# Mutational analysis of a minibinder against GlcG

The target was protein GlcG from Oceanospirillales.

Target sequence: MKVRHCLTDKDVQSIANAARHFAQQHNWPVAIAIVDDGGHLLNLQRLEDAAPMTVEMATAKARTAALTRRPTQFYEELILGQGRLSFLATPMTGLLEGGLPIYVRDNVIGAIAVSGVSSAQDTQVAQSGIDALEQA

Starting binder sequence: DEARRRAFEARHNEMRRFFKRLGRLFMREARRIERSGDPEGKELLRKAFPKFAYYYNLFREFERYVER

Structure prediction before any mutation:
């Protein structure tokens, strides 16, 4: 049997609070989802004025990032940049930028995703949450 | 409030460009399959279309929310 790192509830709260704070400082109405390394939901926030569908998209992007061990921008680039329409035929639904894996060293222990503003801004909010964990 | 409005506009413009590009890719592939008779390509496109439609519906919901 192998021992693995897992996100604790305290870790999740730190990530969630930092991402929320960052989005609030910019007045960016987003949904923020955090999942474990199996893609199961740990935390979900819909900030005030975030469009209702952002919840579904943030959740889907977080799951895809966790399960594929890659930022979801990777899949958006394959589809739009390279015309790889085959990725749309997969079961994955979070194929747009805004989802990031959470690492301990080289291991993915979960993911965070954001939806509601531009793709770059979504990623900035997600990264701000990850940065708070790494400072702990 | 202006930052919120600009962020919504940026997202809207991004999604509009995304669906314009994706729609063109789908049409290009459909025309290729029609000319070549590629049954594997036809099945792939058939499997991909529901997800294109799913994303498009989410985009339309976003537009309605932002505009109203």
């Amino acid at each position: 049997m192998k021992v693995r790192h897992c996100l604790t509830d305290k870790d999740v709260q730190s990530i969630a609070n930092a991402a929320r704070h960052f989005a609030q400082q910019h007045n960016w109405p987003v949904a923020i989802a955090i999942v474990d390394d199996g893609g199961h939901l740990l935390n979900l926030q819909r900030l005030e004025d975030a469009a209702p569908m952002t919840v579904e998209m943030a959740t889907a992007k977080a799951r895809t990032a966790a399960l594929t061990r890659r930022p979801t921008q990777f899949y958006e680039e394959l589809i739009l940049g390279q015309g790889r329409l085959s990725f749309l035929a997969t079961p994955m639904t979070g194929l747009l930028e805004g989802g990031l894996p959470i690492y301990v060293r080289d291991n993915v222990i979960g993911a965070i995703a954001v939806s509601g503003v531009s793709s770059a801004q979504d990623t900035q909010v997600a990264q701000s949450g990850i940065d708070a964990l790494e400072q702990a | 409030d202006e930052a919120r409005r600009r962020a919504f506009e940026a997202r809207h413009n991004e999604m509009r460009r995304f669906f314009k590009r994706l729609g063109r890719l789908f049409m290009r592939e459909a025309r290729r399959i029609e000319r070549s008779g590629d049954p594997e390509g036809k099945e792939l496109l058939r499997k991909a279309f529901p997800k294109f439609a799913y994303y498009y519906n989410l985009f339309r919901e976003f537009e309605r929310y932002v505009e109203r």

All structures and mutation effects were computed, not measured in the laboratory.

1. Ala7Val and Lys51Thr were made in the starting design, the initial baseline. Ala7 in helix 1 touched target Val117, while Lys51 in helix 2 hydrogen-bonded to the target backbone at Leu88, Thr90 and Met92. If tested, the variant should come out behind the baseline. Val7 kept its contact, but Thr51 reached only Leu88, suggesting that threonine was too short to span this stretch of backbone.

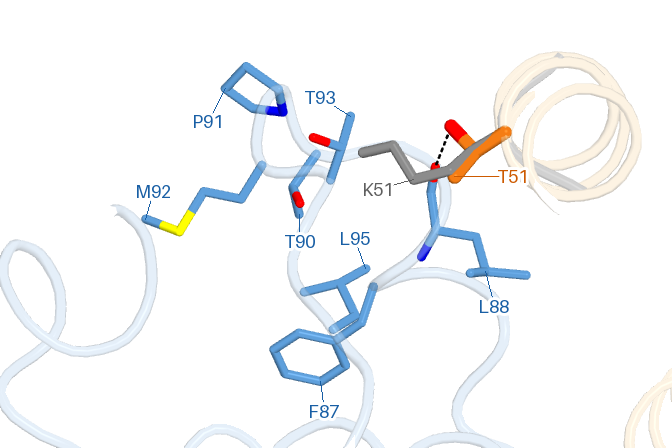
Lys51Thr near target Leu88, Thr90 and Met92, with the old side chain gray, the new one orange and target residues blue. Here and below, any dashes link polar atoms that lie close in one sampled model; the text goes by what most predictions agree on, which may be fewer bonds.

2. Glu14Leu and Leu44Glu replaced a helix 1 glutamate hydrogen-bonded to target Ser119 and a helix 2 leucine resting against target Ser86. The modelled interaction lost much of its strength against the baseline. No reliable binding mode emerged. Leucine cannot make the glutamate's side-chain hydrogen bonds, although the new charge at position 44 may also have mattered.

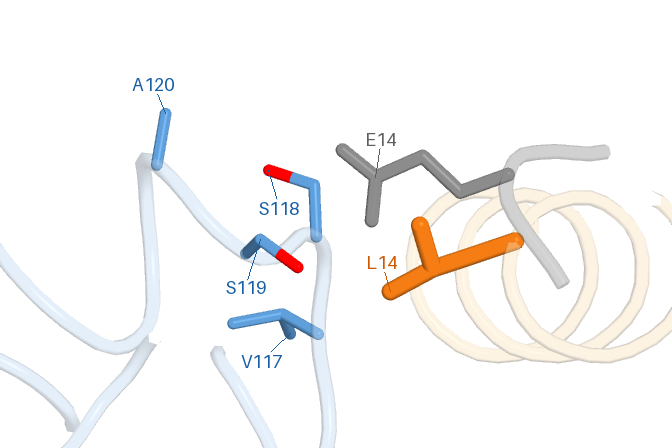
Glu14Leu beside target Ser118 and Ser119.

3. Ala48Phe and Tyr65Arg altered helix 2, where Ala48 touched target Leu88 and Tyr65 lay along target Asp49 to Pro52, bonding to the Asp49 backbone. The pair was predicted to strongly disfavor complex formation. The binder could not be placed with confidence, perhaps because of crowding at position 48 or loss of the flat ring at 65.

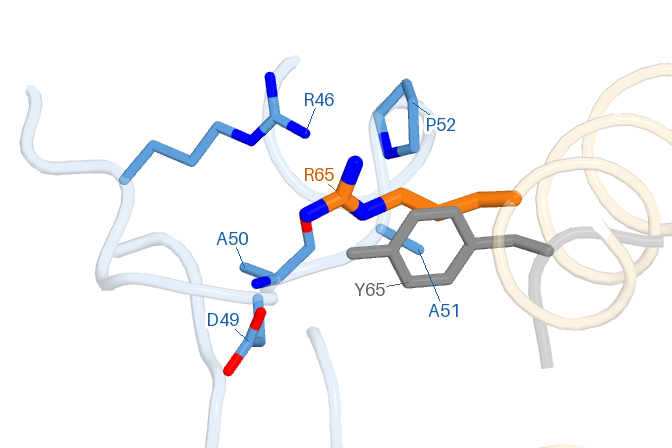
Tyr65Arg with target Arg46 and Asp49 to Pro52.

4. Ala48Leu changed the same small contact with target Leu88, and Phe62Arg replaced a helix 2 ring lying on target Ala51 and Met53. This variant was expected to finish far behind the baseline. Its position on the target was uncertain. Bulk at 48 was again a possible cause, as was a charge on a nonpolar patch.

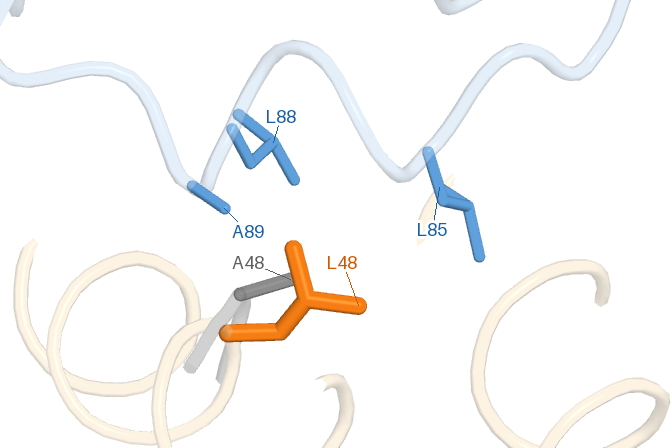
Ala48Leu near target Leu85, Leu88 and Ala89.

5. Arg11Tyr was paired with Lys51Ile. Arg11 in helix 1 formed a salt bridge with target Asp122 and bonded to the Val117 backbone, while Lys51 held the target backbone around Thr90. The computed interaction was far weaker than the baseline's. No dependable complex was obtained. Isoleucine's inability to replace lysine's hydrogen bonds offered one explanation, but the tyrosine could not be excluded.

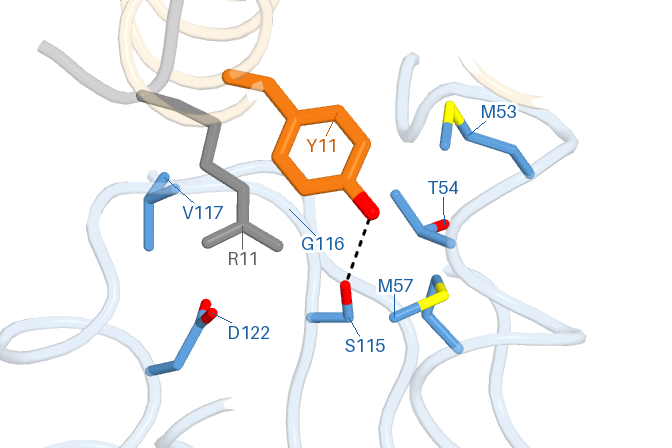
Arg11Tyr among target Gly116, Val117 and Asp122.

6. Arg21Tyr and Leu22Met changed helix 1 neighbors that both touched target Leu80, with Leu22 also reaching Leu88. In the prediction, they heavily disfavored complex formation. Tyr21 stayed on Leu80, Met22 met target Ile79, Leu85 and Leu88, and binder Lys51 lost its packing against Met92. These modest shifts did not explain the size of the loss.

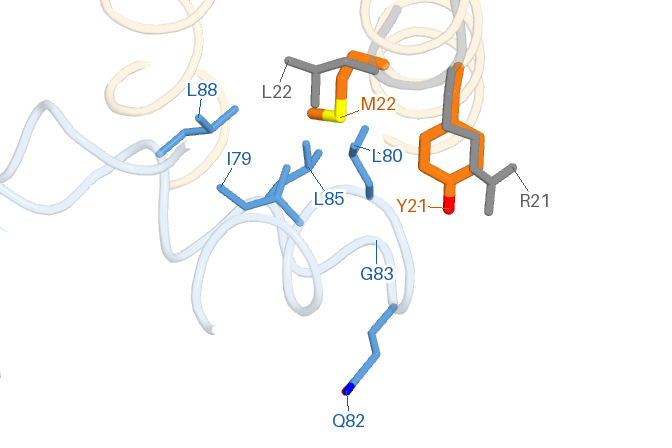
Leu22Met and Arg21Tyr with target Ile79, Leu80, Leu85 and Leu88.

7. Arg4Phe accompanied Arg21Tyr. Arg4, early in helix 1, touched target Pro29, hydrogen-bonded to Asn27 and formed a salt bridge with Asp49, while Arg21 touched target Leu80. In a test, the variant should fall well behind the baseline. Phe4 lost both polar links, Tyr21 bonded to the Leu80 backbone, and binder Lys51 and Tyr65 lost some packing. The missing salt bridge plausibly contributed, but Arg21Tyr was shared with the poor result of trial 6.

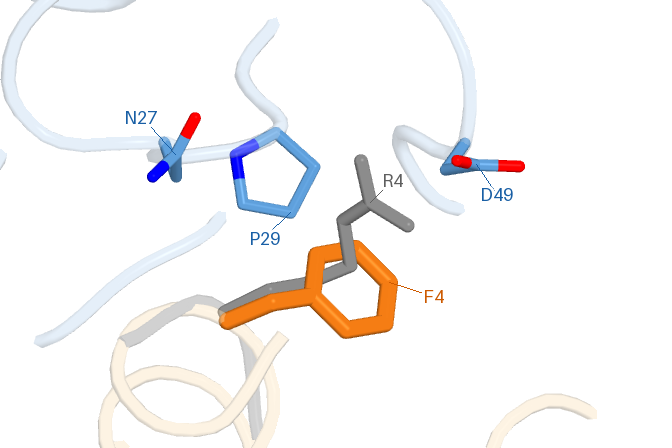
Arg4Phe beside target Asn27, Pro29 and Asp49.

8. Ala3Val changed a helix 1 residue that only grazed target His26 to Trp28, and Tyr65Asn replaced the ring covering target Asp49 to Pro52. The predicted interaction weakened sharply against the baseline. Val3 remained peripheral, whereas Asn65 lost the backbone bond and nearly all packing, making the smaller residue at 65 the likelier cause.

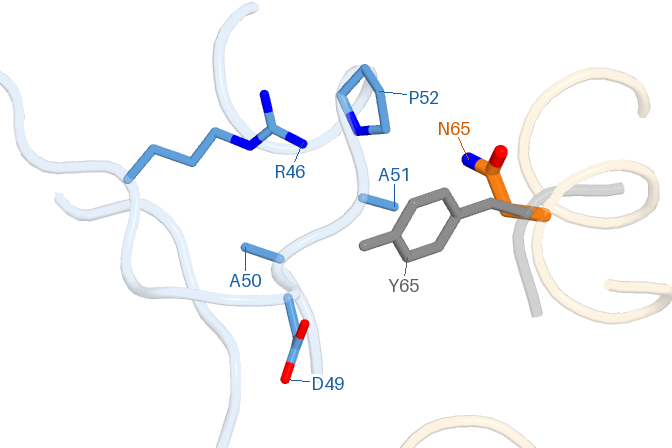
Tyr65Asn alongside target Asp49 to Pro52.

9. Leu22Pro and Tyr54Trp replaced a leucine against target Leu80 and Leu88 and a helix 2 tyrosine hydrogen-bonded to target Glu56. Together they were computed to greatly hinder complex formation. No convincing arrangement was found. Proline may have distorted helix 1, and tryptophan lacks tyrosine's hydroxyl for bonding to the carboxylate.

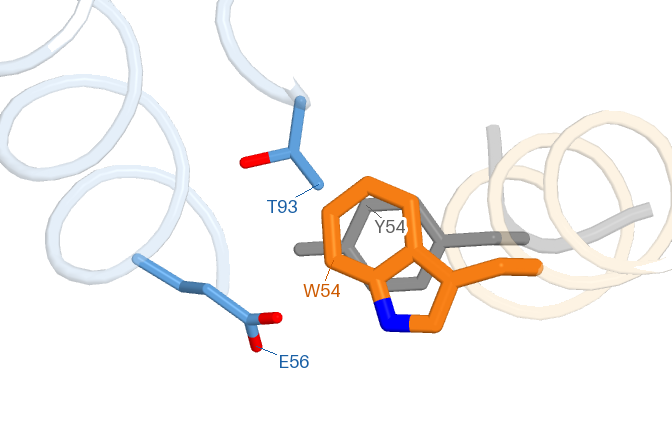
Tyr54Trp with target Glu56 and Thr93.

10. Glu14Phe and Leu58Val altered the partner of target Ser118 and Ser119 and a helix 2 contact with target Met53. The variant was expected to trail the baseline by a wide margin. Phe14 left the serines for target Glu76, Val58 touched Met53 and Met57, and binder Lys51 lost packing against Met92. Losing the Ser119 hydrogen bonds was a plausible cause, though it was not isolated.

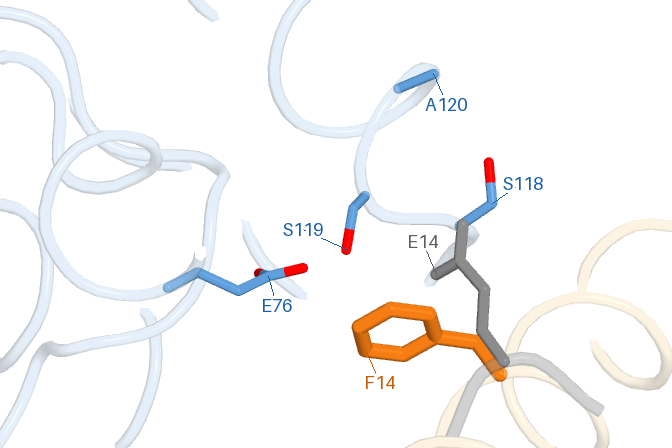
Glu14Phe near target Glu76, Ser118 and Ser119.

11. Phe8Gln and Arg11Ser changed helix 1, where Phe8 touched target Pro29 and Arg11 engaged target Gly116, Val117 and Asp122. The modelled interaction kept about the strength of the baseline, which remained the starting design. Gln8 retained Pro29 and bonded to the target Asp49 backbone, Ser11 kept the Val117 bond, and binder Ala7 gained contact with target Trp28. The Asp122 salt bridge thus appeared either dispensable or offset by these gains.

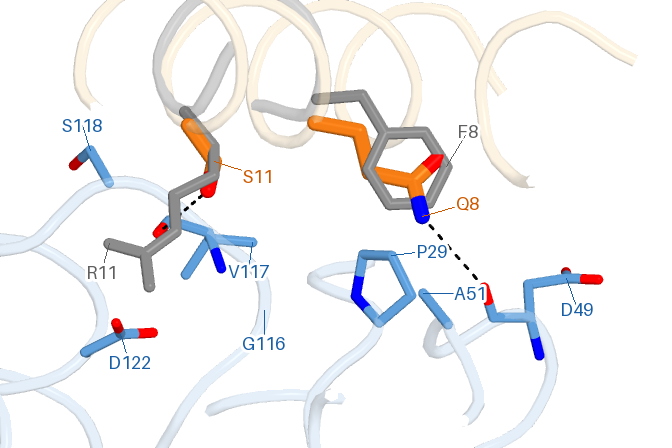
Arg11Ser and Phe8Gln with target Pro29, Asp49, Val117 and Asp122.

12. Ala7Tyr and Glu14Lys replaced the small contact with target Val117 and the glutamate bonded to target Ser119. They were predicted to make complex formation much less favorable. The binding geometry was unresolved. Tyrosine may have been too large, and the lysine side chain cannot accept hydrogen bonds as glutamate does.

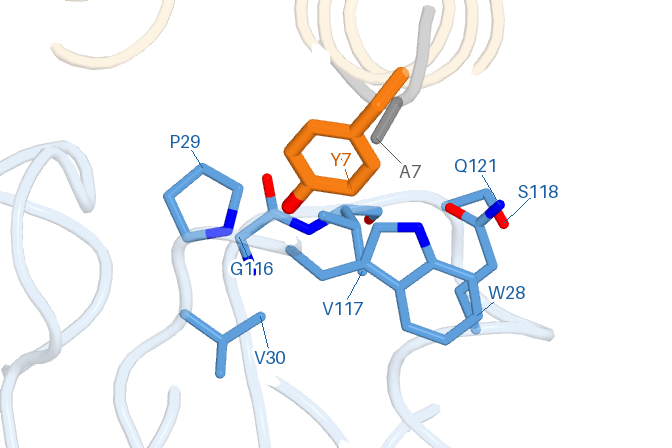
Ala7Tyr, laid onto the earlier design's pose, near target Trp28, Pro29 and Val117.

13. Arg4Lys and Phe18Ile changed the partner of target Asn27, Pro29 and Asp49 and a helix 1 ring touching target Leu80 and Leu96. If tested, this variant should come out ahead, and it became the baseline. Lys4 kept the salt bridge without the Asn27 hydrogen bond, and Ile18 touched only Leu80. Binder Leu58 gained target Met57, while Leu22 and Lys51 lost some packing. Both mutations conserved the local chemistry, but the contacts did not explain the gain.

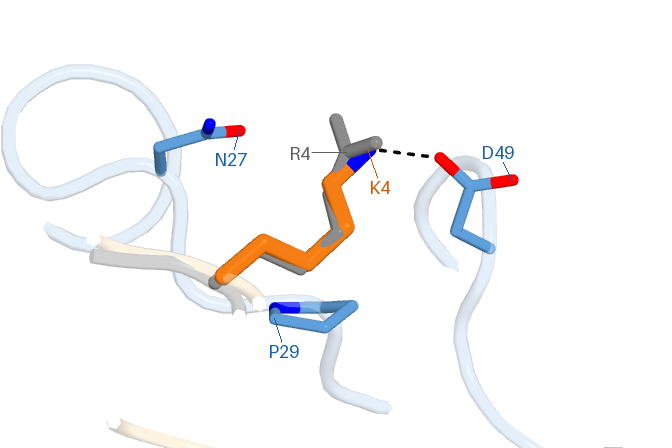
Arg4Lys beside target Asn27, Pro29 and Asp49.

14. Leu45Met and Tyr55Leu were added in helix 2. Leu45 scarcely reached target Leu85, whereas Tyr55 touched target Met57 and Leu96 and bonded to the Leu95 backbone. The computed interaction lost a great deal of strength against the new baseline. No trustworthy placement resulted. Loss of the tyrosine's ring and hydroxyl seemed the likelier cause, given how little Leu45 touched.

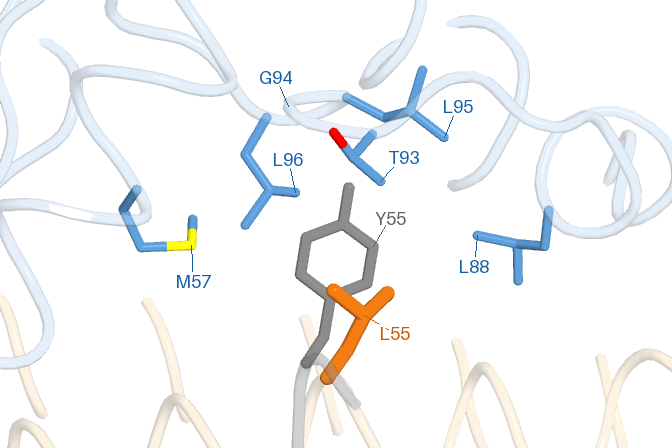
Tyr55Leu, laid onto the earlier design's pose, near target Met57, Leu95 and Leu96.

15. Ala7Met and Leu58Ala changed the residues facing target Val117 and the Met53 and Met57 pair, respectively. Complex formation was predicted to be strongly disfavored. Met7 added target Trp28, but Ala58 lost Met57, binder Lys4 left Asn27 and Pro29, and Tyr65 lost its Asp49 bond. Methionine may have displaced nearby contacts while alanine left a nonpolar patch underfilled.

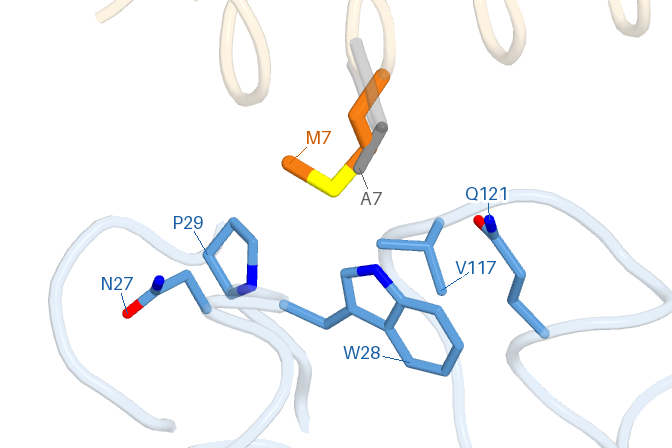
Ala7Met among target Trp28, Pro29 and Val117.

16. Phe8Gln and Tyr65Trp replaced the rings lying on target Pro29 and along target Asp49 to Pro52. The variant was expected to finish ahead of the baseline, and both mutations were kept. Both new residues preserved that packing and hydrogen-bonded to the Asp49 backbone. Binder Arg11 switched its hydrogen bond from Val117 to Ser119, and binder Met15 replaced Tyr55 against target Leu96. The added glutamine bond and the broader ring may both have helped, although Phe8Gln had brought no net gain alongside Arg11Ser.

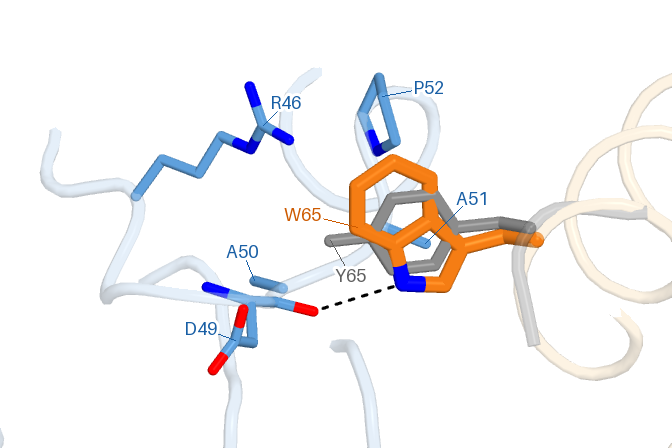
Tyr65Trp alongside target Arg46 and Asp49 to Pro52.

The best design carried Arg4Lys, Phe8Gln, Phe18Ile and Tyr65Trp. It was predicted to bind better than the starting design, with a confidently modelled interface.

Final binder sequence: DEAKRRAQEARHNEMRRIFKRLGRLFMREARRIERSGDPEGKELLRKAFPKFAYYYNLFREFERWVER

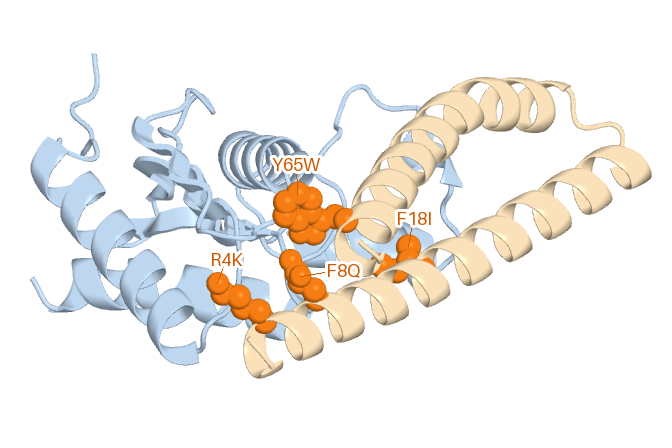
The final complex, with the target pale blue, the binder pale orange and side chains that differ from the start as orange spheres.

Around target Asp49, the predictions favored a positive residue at binder position 4, glutamine at 8 and a large, hydrogen-bonding aromatic at 65. They also favored keeping Glu14 for target Ser119, Tyr54 for Glu56, and Lys51 and Tyr55 for the target backbone from Leu88 to Leu95. Nonpolar binder residues at 18, 22, 25 and 26 covered target Leu80, Leu85 and Leu88, while Leu58 and Phe62 covered Met53. Position 11 tolerated serine in combination with Gln8. The predictions argued against bulk at 7 and 48, tyrosine at 21, proline within helix 1, smaller residues at 58 and replacement of Glu14 or Lys51. Because every trial paired two mutations, these preferences for individual positions remain inferences.